How does a binder grip a surface where greasy and aromatic side chains lie among acidic ones? Covering the former shields them from water, but covering a carboxylate strips away water that it holds tightly. This mostly helical site, on an ATPase from Cyanobacteriota, poses that problem.

The target sequence, which may be a single domain: MESMDDLLAQLKAEYEQKDAGVQPQEKPLFQEQPLNSPLTDPPTSESPAKIPDWVSTAQDRELAEMRTEFDKKDQEDALKQQQELEAEQKRVQQQKQREREALTQQATEWLKKLSPNSAEGLWFEEFSDSYPSKLEAAIDYLQALKETQS

The starting design, a 91-residue minibinder: SLEGVVRDLEEFLLVAEYKETRDGAREAIAIINRAINGGKREERQAIKELYALSLELMRNARETKNRIAKKEWNYVAILTARAILTLEAMQ

Backbone model:
């Protein structure tokens, strides 16, 4: 019975505590100066009846110019961001390729050293049956050992 | 070191997607821990048990068509092989 009433009381107290913590007068002082106005709130012409026609036409032209400049900047920003993503993807792919080539070389040398009659060699022969080639198996083997090194 | 293989198997348990591969890793951990806590008899027994387990793990890897499960099976098989080689060097 008290469980539901306790939950409602706890939620209400938590809500009231948040309101009380927000009431410091800092809010009115800083918010009276909205220096970080919304970026795109244009001036509102609430009293255009007193404004001559040539002023209204100048405002329309200025707004059109601002819209064109924002669109151009947005397009340039999107292109730059796409170029940065493509460059990063290329760097990652190149690094993965270099790591793959180094691991392939290591596997090739490891296979040359592996004694076919040793315990590891006999085990590896059985392990490699699930791979298209012994080189592919050795690559996975050495990669997994590197990832588990402590 | 055998403790290093156990640590790597335990880390595998945290990220592995398949229950069956986690069960195989848990079995490997149990075998290795008995060798760590035992003497030469337990070490020789662990070699036999790990080798049998590795063959089962390899067979499961060959039989599954799921690429992620195959990688998990093969990874655990590699760790059992590292434990076997470590145990043999201790003999």
């Amino acid at each position: 019975m008290e469980s539901m009433d306790d939950l409602l009381a706890q939620l209400k107290a938590e809500y009231e505590q948040k309101d009380a913590g927000v009431q410091p007068q800092e809010k009115p002082l800083f918010q009276e100066q909205p220096l970080n106005s919304p970026l795109t709130d244009p001036p509102t012409s609430e009293s255009p009846a007193k404004i001559p026609d040539w002023v209204s036409t100048a405002q329309d032209r200025e707004l059109a110019e601002m819209r064109t400049e924002f669109d151009k900047k947005d397009q340039e920003d999107a292109l730059k961001q796409q170029q940065e993503l493509e460059a990063e993807q290329k760097r990652v792919q190149q690094q993965k390729q270099r790591e793959r080539e180094a691991l392939t070389q290591q596997a090739t040398e490891w296979l040359k050293k592996l004694s076919p009659n040793s315990a590891e060699g006999l085990w590896f022969e059985e392990f490699s049956d699930s791979y298209p080639s012994k080189l592919e198996a050795a690559i996975d083997y050495l990669q997994a050992l590197k990832e588990t090194q402590s | 070191s055998l403790e290093g293989v156990v640590r790597d198997l335990e880390e595998f348990l945290l990220v592995a997607e398949y229950k069956e591969t986690r069960d195989g890793a848990r079995e490997a951990i149990a075998i290795i821990n008995r060798a760590i806590n035992g003497g030469k008899r337990e070490e020789r027994q662990a070699i036999k048990e790990l080798y049998a387990l590795s063959l089962e793990l390899m067979r499961n890897a060959r039989e599954t068509k799921n690429r992620i499960a195959k990688k998990e099976w093969n990874y655990v098989a590699i760790l059992t092989a590292r434990a076997i080689l470590t145990l043999e060097a201790m003999q």

All structures and outcomes here are computed predictions, and none has been checked by experiment. Each variant is built on the best design so far, the incumbent, and compared with it. Mutations are always in the binder, and residues numbered above 100 always belong to the target.

In short, what is the expected effect of p.Leu55Phe on binding?

Prediction: Little effect, so the starting design stays. On binder helix 3, leucine only grazes the target's Glu126, whereas phenylalanine rests against both Glu126 and Trp123. The binder shifts, however, and helix 4 gives up contacts with Glu120, Tyr131 and Ala144, which may offset the gain.

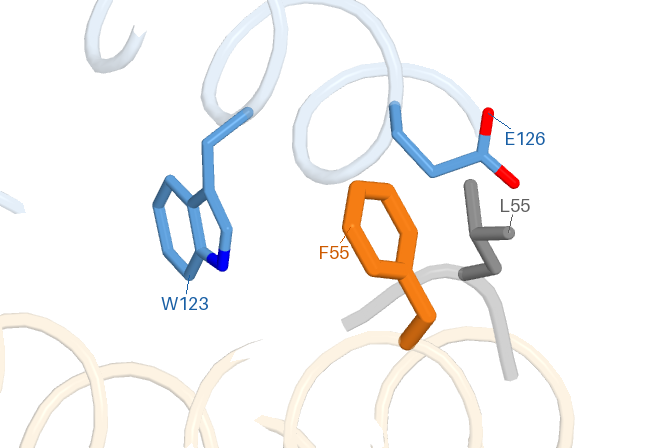
The p.Leu55Phe site near Trp123 and Glu126, with the old side chain gray, the new one orange and target residues blue. Each close-up shows one of several predicted models, with close polar atoms joined by dashes; the discussion ignores those that don't recur across predictions.

Is p.Ala77Met better than the incumbent, worse, or the same?

Prediction: Worse. Ala77, on helix 4, lies just within reach of the target's Trp123. Methionine may be too bulky there, but the variant cannot be placed reliably, so crowding is only an inference.

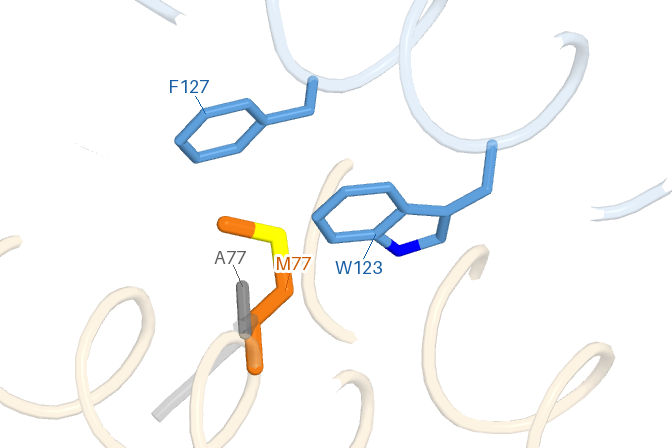
The p.Ala77Met site with target Trp123 and Phe127.

What would p.Asp8Val do to target engagement?

Prediction: Probably much stronger engagement, and this variant becomes the incumbent. Aspartate on helix 1 touches Thr148, while valine lies against Glu147 too. Removing a negative charge beside that glutamate plausibly helps the helix settle. Binder Val5 now meets Thr148, Arg7 hydrogen-bonds to the Glu147 backbone and Arg62 pairs with Glu126, although Asn74 loses its hydrogen bond to Tyr131.

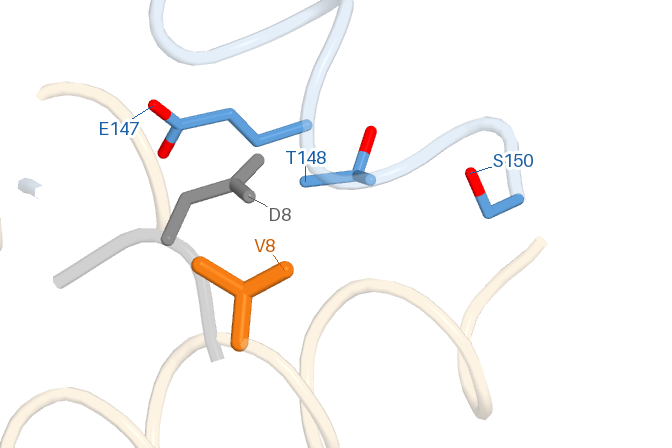
The p.Asp8Val site with target Glu147, Thr148 and Ser150.

True or false: p.Arg62Lys would cost some binding?

Prediction: False; binding is retained, and the incumbent stays. This helix 3 position trades a salt bridge with Glu126 for one with Asp129 and still touches Ser130, apparently an even exchange.

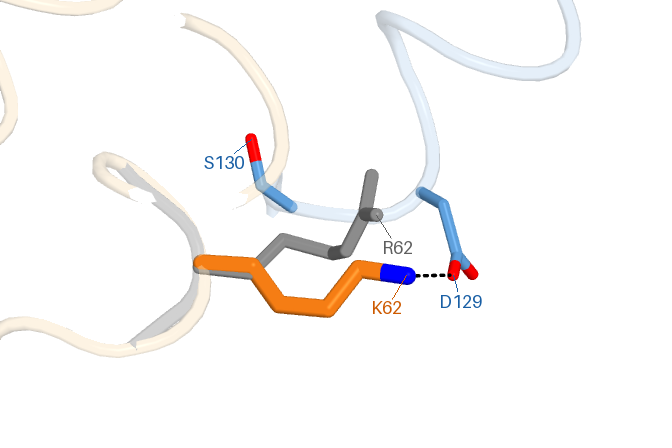
The p.Arg62Lys site with target Asp129 and Ser130, the old binder overlaid on the new pose.

Does p.Leu85Phe raise binding?

Prediction: It does, and the mutation is carried forward. Leucine on helix 4 contacts Glu120, while phenylalanine also reaches Ala119 and Trp123. The broad ring probably covers more nonpolar surface.

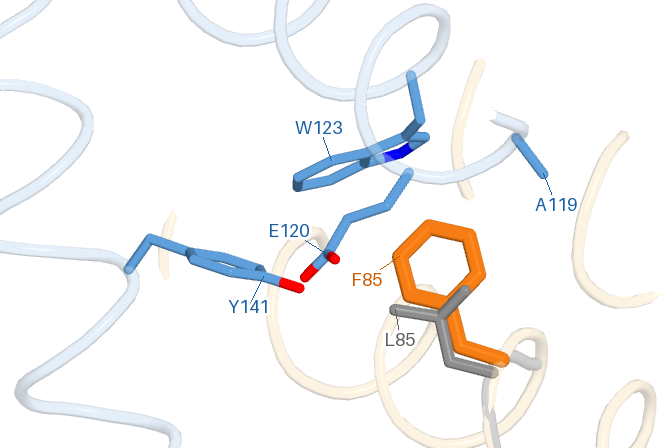
The p.Leu85Phe site with target Ala119, Glu120, Trp123 and Tyr141.

Say we introduce p.Ala81Gly. Gain, loss, or no real change in binding?

Prediction: No real change, so alanine stays. Without its methyl group, this helix 4 position nearly loses touch with Trp123. New contacts may compensate: binder Tyr51 meets Trp123, and Ala77 meets Phe127.

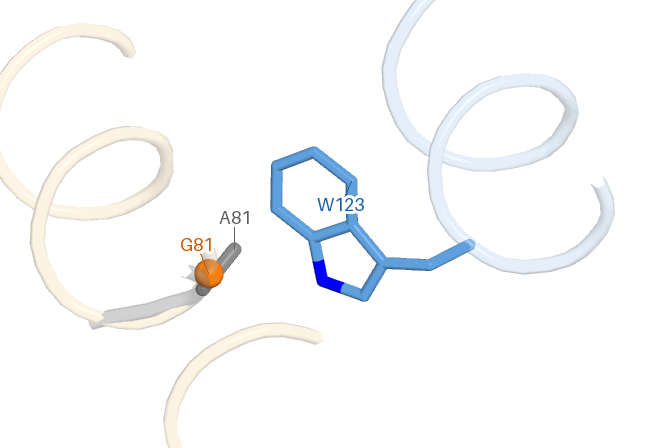
The p.Ala81Gly site with target Trp123.

Briefly, how is p.Val5Ala + p.Glu88His expected to affect binding?

Prediction: It should diminish binding. Shortening Val5 on helix 1 removes most of its contact with Thr148. On helix 4, Glu88 skims Ala119, while histidine finds no lasting partner. Lost packing is a plausible cause, but the two effects cannot be separated.

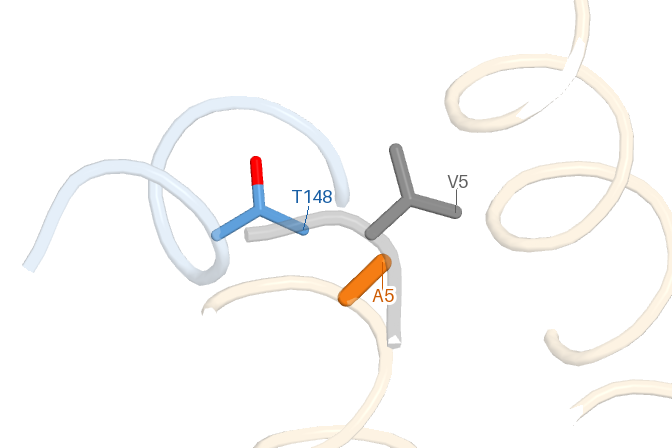
The p.Val5Ala site with target Thr148.

Against the incumbent, is p.Asn74Tyr + p.Leu79Asn better, worse, or the same?

Prediction: Far worse. On helix 4, Asn74 sits against Phe127 and Tyr131, and Leu79 brushes Ala144 and Thr148. The variant yields no trustworthy arrangement of the complex. Added bulk at 74, a polar group replacing leucine at 79, or both could be responsible.

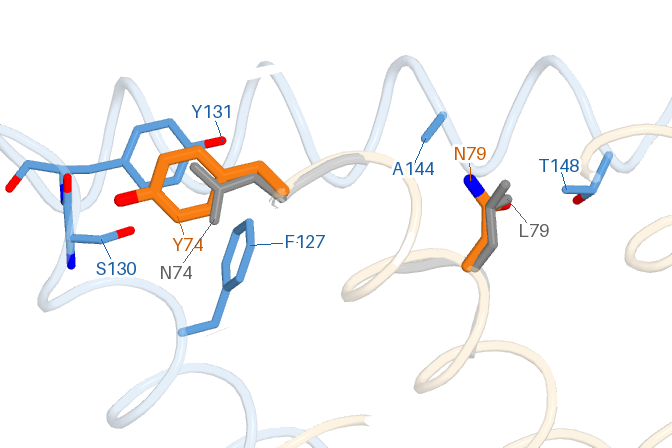
The p.Asn74Tyr + p.Leu79Asn variant overlaid on the earlier pose, with target Phe127, Ser130, Tyr131, Ala144 and Thr148.

What consequence would p.Met58Val have for engagement?

Prediction: Probably no change, and methionine stays. From helix 3, Met58 spans Trp123, Glu126 and Phe127, while the shorter valine reaches only Phe127. Binder Ser54 and Leu55 now lean on Trp123 and Glu126 respectively, perhaps making up the difference.

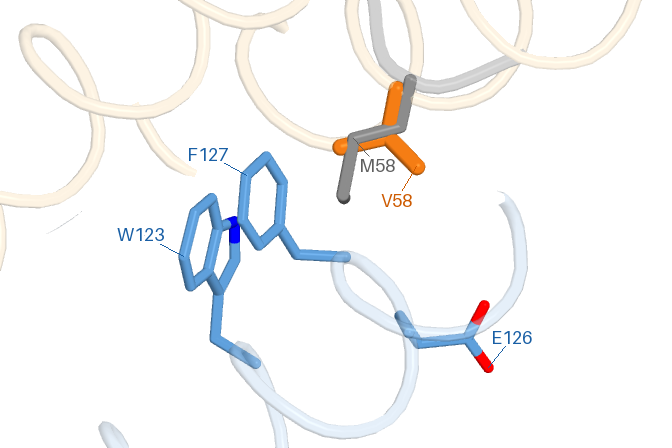
The p.Met58Val site with target Trp123, Glu126 and Phe127.

True or false: p.Val8Lys would weaken binding?

Prediction: True, some binding is lost. Lysine touches Glu147 and Thr148 just as valine does, so the contacts alone do not explain it. Since valine outranks both aspartate and lysine, the position seems to prefer a compact, uncharged side chain.

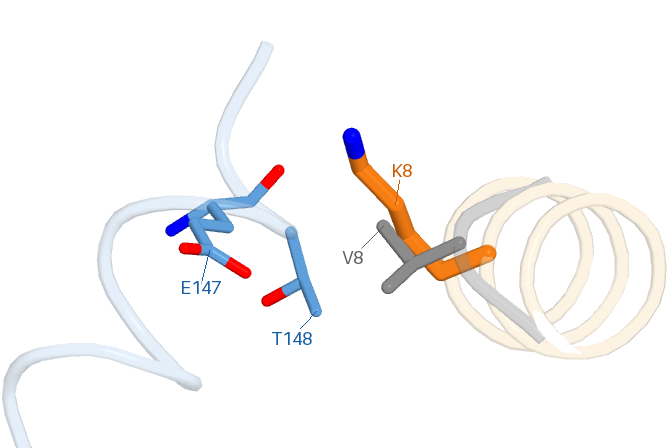
The p.Val8Lys site with target Glu147 and Thr148.

With Phe85 now in place, does p.Arg62Lys raise binding?

Prediction: It doesn't; binding is flat, and arginine stays. Lysine keeps the Glu126 salt bridge and Ser130 contact and adds a bridge to Asp129. Such pairs may add little because water competes for the charges.

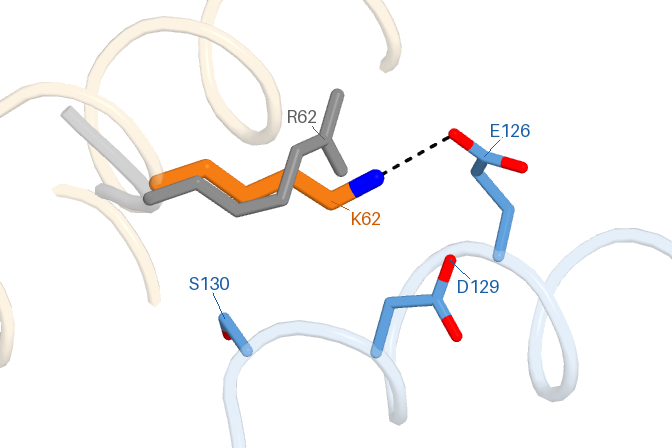
The p.Arg62Lys site with target Glu126, Asp129 and Ser130.

Suppose the binder carries p.Met58Ile + p.Arg62Lys. Gain, loss, or no real change?

Prediction: No real change, and neither mutation is kept. Isoleucine preserves methionine's contacts with Trp123, Glu126 and Phe127, while lysine pairs with Asp129 instead of Glu126. Each conserves the chemistry of its position, which may explain the tie.

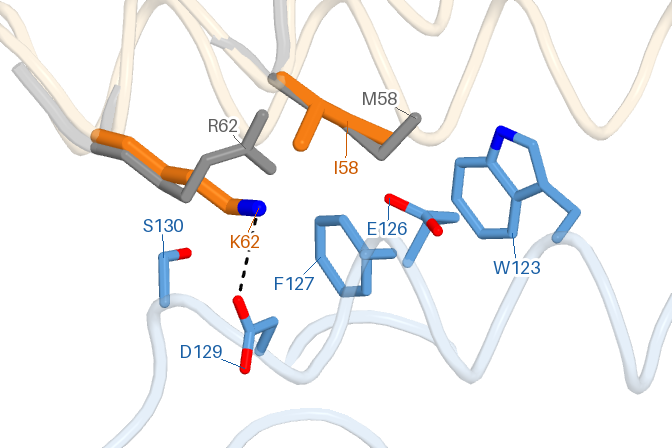
The p.Met58Ile + p.Arg62Lys sites with target Trp123, Glu126, Phe127, Asp129 and Ser130.

What effect on binding should we expect from p.Tyr75Glu?

Prediction: Diminished binding. Tyr75 on helix 4 lies against Ala144 and Glu147 and hydrogen-bonds to the latter. Glutamate gives up these contacts and brings a negative charge close to Glu147, where repulsion is likely.

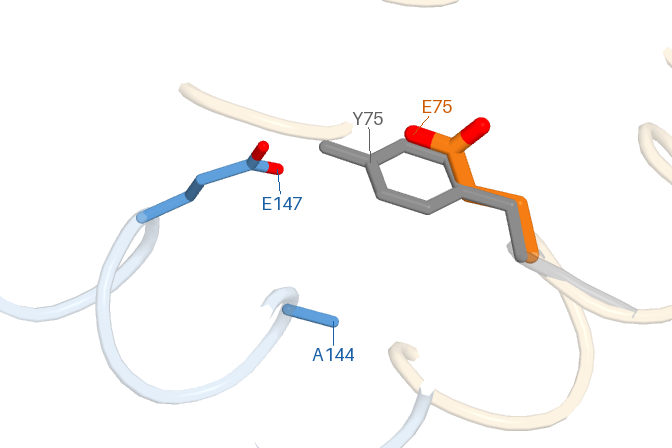
The p.Tyr75Glu site with target Ala144 and Glu147.

Does p.Asn74Tyr + p.Ile78Leu fare better than the incumbent, worse, or the same?

Prediction: Far worse. Tyrosine keeps Phe127 but exchanges Tyr131 for Ser130, to which it hydrogen-bonds. Leucine, also on helix 4, retains isoleucine's partners Phe127, Asp140, Tyr141 and Ala144, while binder Tyr75 leaves Ala144. These modest changes hardly explain so large a drop. Both variants containing Tyr74 fare badly, which casts suspicion on it, but neither isolates it.

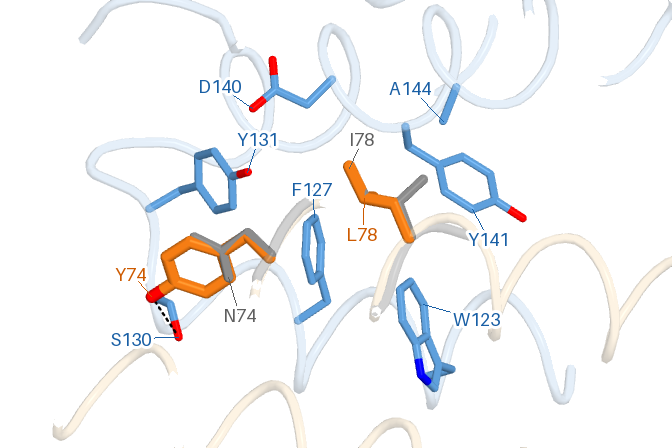
The p.Asn74Tyr + p.Ile78Leu sites with target residues including Phe127, Ser130 and Tyr141, the old binder overlaid on the new pose.

How would engagement respond to p.Tyr75Val + p.Arg82Val?

Prediction: Probably no change, so the incumbent stands. The binder repositions, and residue 75 leaves Ala144 and Glu147 for the target's Leu7. Further along helix 4, Val82 touches Leu145 as arginine does. Tyrosine thus seems replaceable at 75, at least in this pairing.

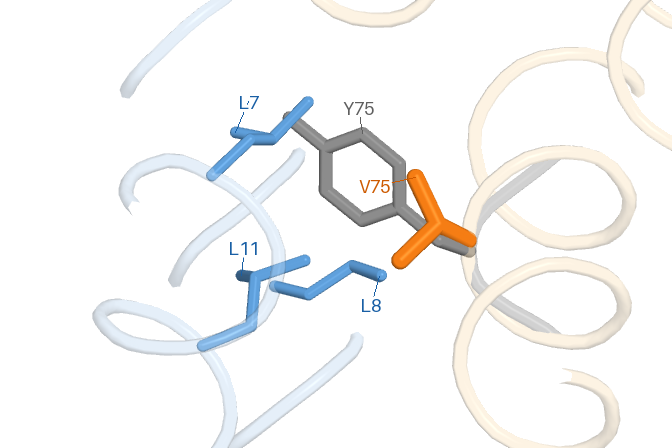
The p.Tyr75Val site with target Leu7, Leu8 and Leu11, the old binder overlaid on the new pose.

True or false: p.Phe85Arg would cost the binder some of its grip?

Prediction: True, binding weakens. Arginine forms a salt bridge with Glu120 but abandons the ring's contacts with Ala119 and Trp123. Together with phenylalanine's advantage over leucine, this suggests that nonpolar coverage matters more here than charge pairing.

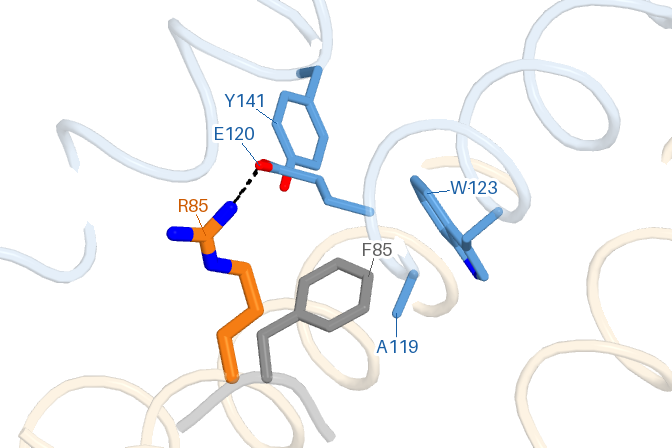
The p.Phe85Arg site with target Ala119, Glu120, Trp123 and Tyr141.

Would p.Ala81Met raise binding?

Prediction: No, it lowers it. Both side chains contact Trp123, but with methionine, binder Arg62 loses Glu126 and Ser130, and Tyr75 no longer rests on Glu147. Given that glycine is tolerated, extra bulk may wedge the surfaces apart.

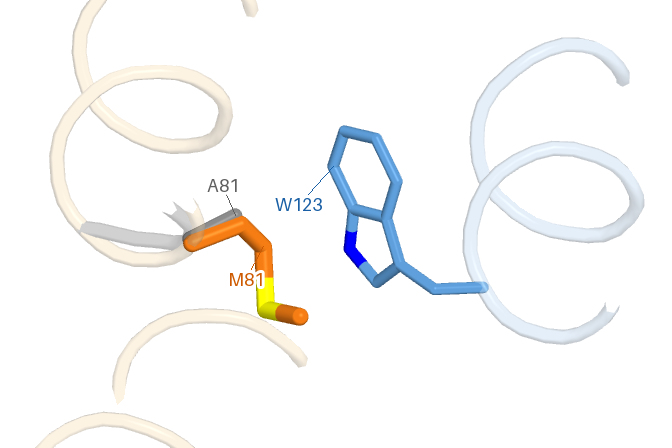
The p.Ala81Met site with target Trp123, the old binder overlaid on the new pose.

Say we build in p.Leu55Asp + p.Arg82Ile. Gain, loss, or no real change?

Prediction: Gain, and both mutations join the incumbent. Where arginine touches only Leu145, Ile82 also meets Tyr141 and Ala144, and binder Phe85 now reaches Tyr141. Asp55 replaces a glancing contact with a like charge near Glu126, and Arg62 loses its salt bridge there. The added packing may outweigh those costs, although neither mutation is tested alone.

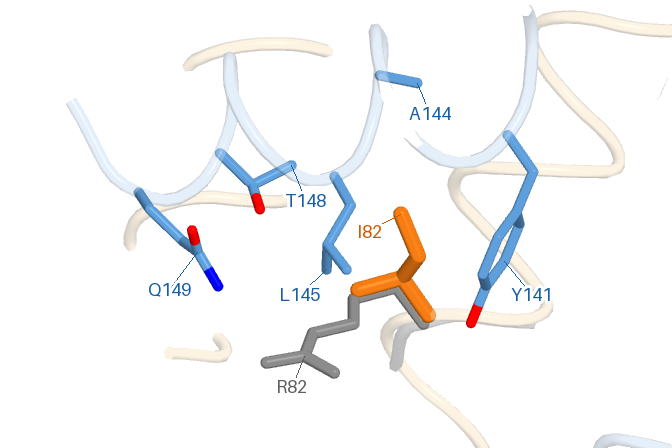
The p.Arg82Ile site with target Tyr141, Ala144, Leu145, Thr148 and Gln149.

The best design overall is p.Asp8Val + p.Leu55Asp + p.Arg82Ile + p.Leu85Phe. It is predicted to bind far better than the start, and its interface is modelled with confidence.

Its sequence: SLEGVVRVLEEFLLVAEYKETRDGAREAIAIINRAINGGKREERQAIKELYALSDELMRNARETKNRIAKKEWNYVAILTAIAIFTLEAMQ

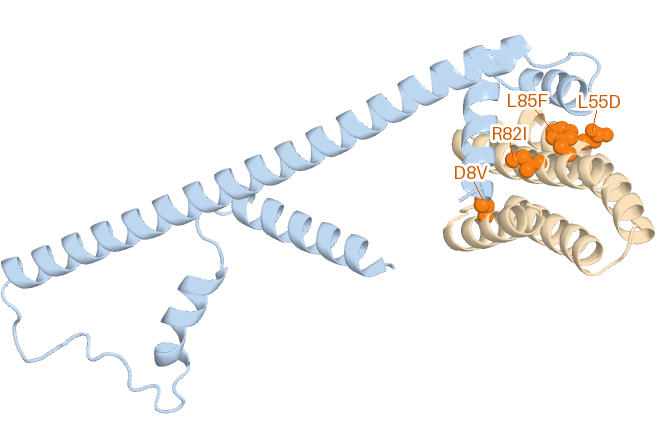
The final complex, with the target pale blue, the binder pale orange and side chains that differ from the start as orange spheres.

The predictions favor a binder that lays nonpolar side chains along the target's Trp123, Phe127, Tyr141, Ala144 and Leu145. Helix 4 carries much of this interface through Ile78, Ile82 and an aromatic ring at 85, with small residues at 77 and 81. Helix 1 adds compact valines at 5 and 8 against Thr148. Helix 3 is more forgiving: methionine or valine serves at 58, as does isoleucine alongside Lys62, and either arginine or lysine suits 62.

They disfavor a charge of either sign at 8, glutamate at 75, methionine's bulk at 77 or 81, and trading the ring at 85 for a salt bridge. Asparagine remains the safer choice at 74, although the evidence against tyrosine comes only from paired mutations. Despite the site's many acidic residues, the predicted gains accompany closer nonpolar packing, and adding a positive charge at 8 or 85 does not substitute for it.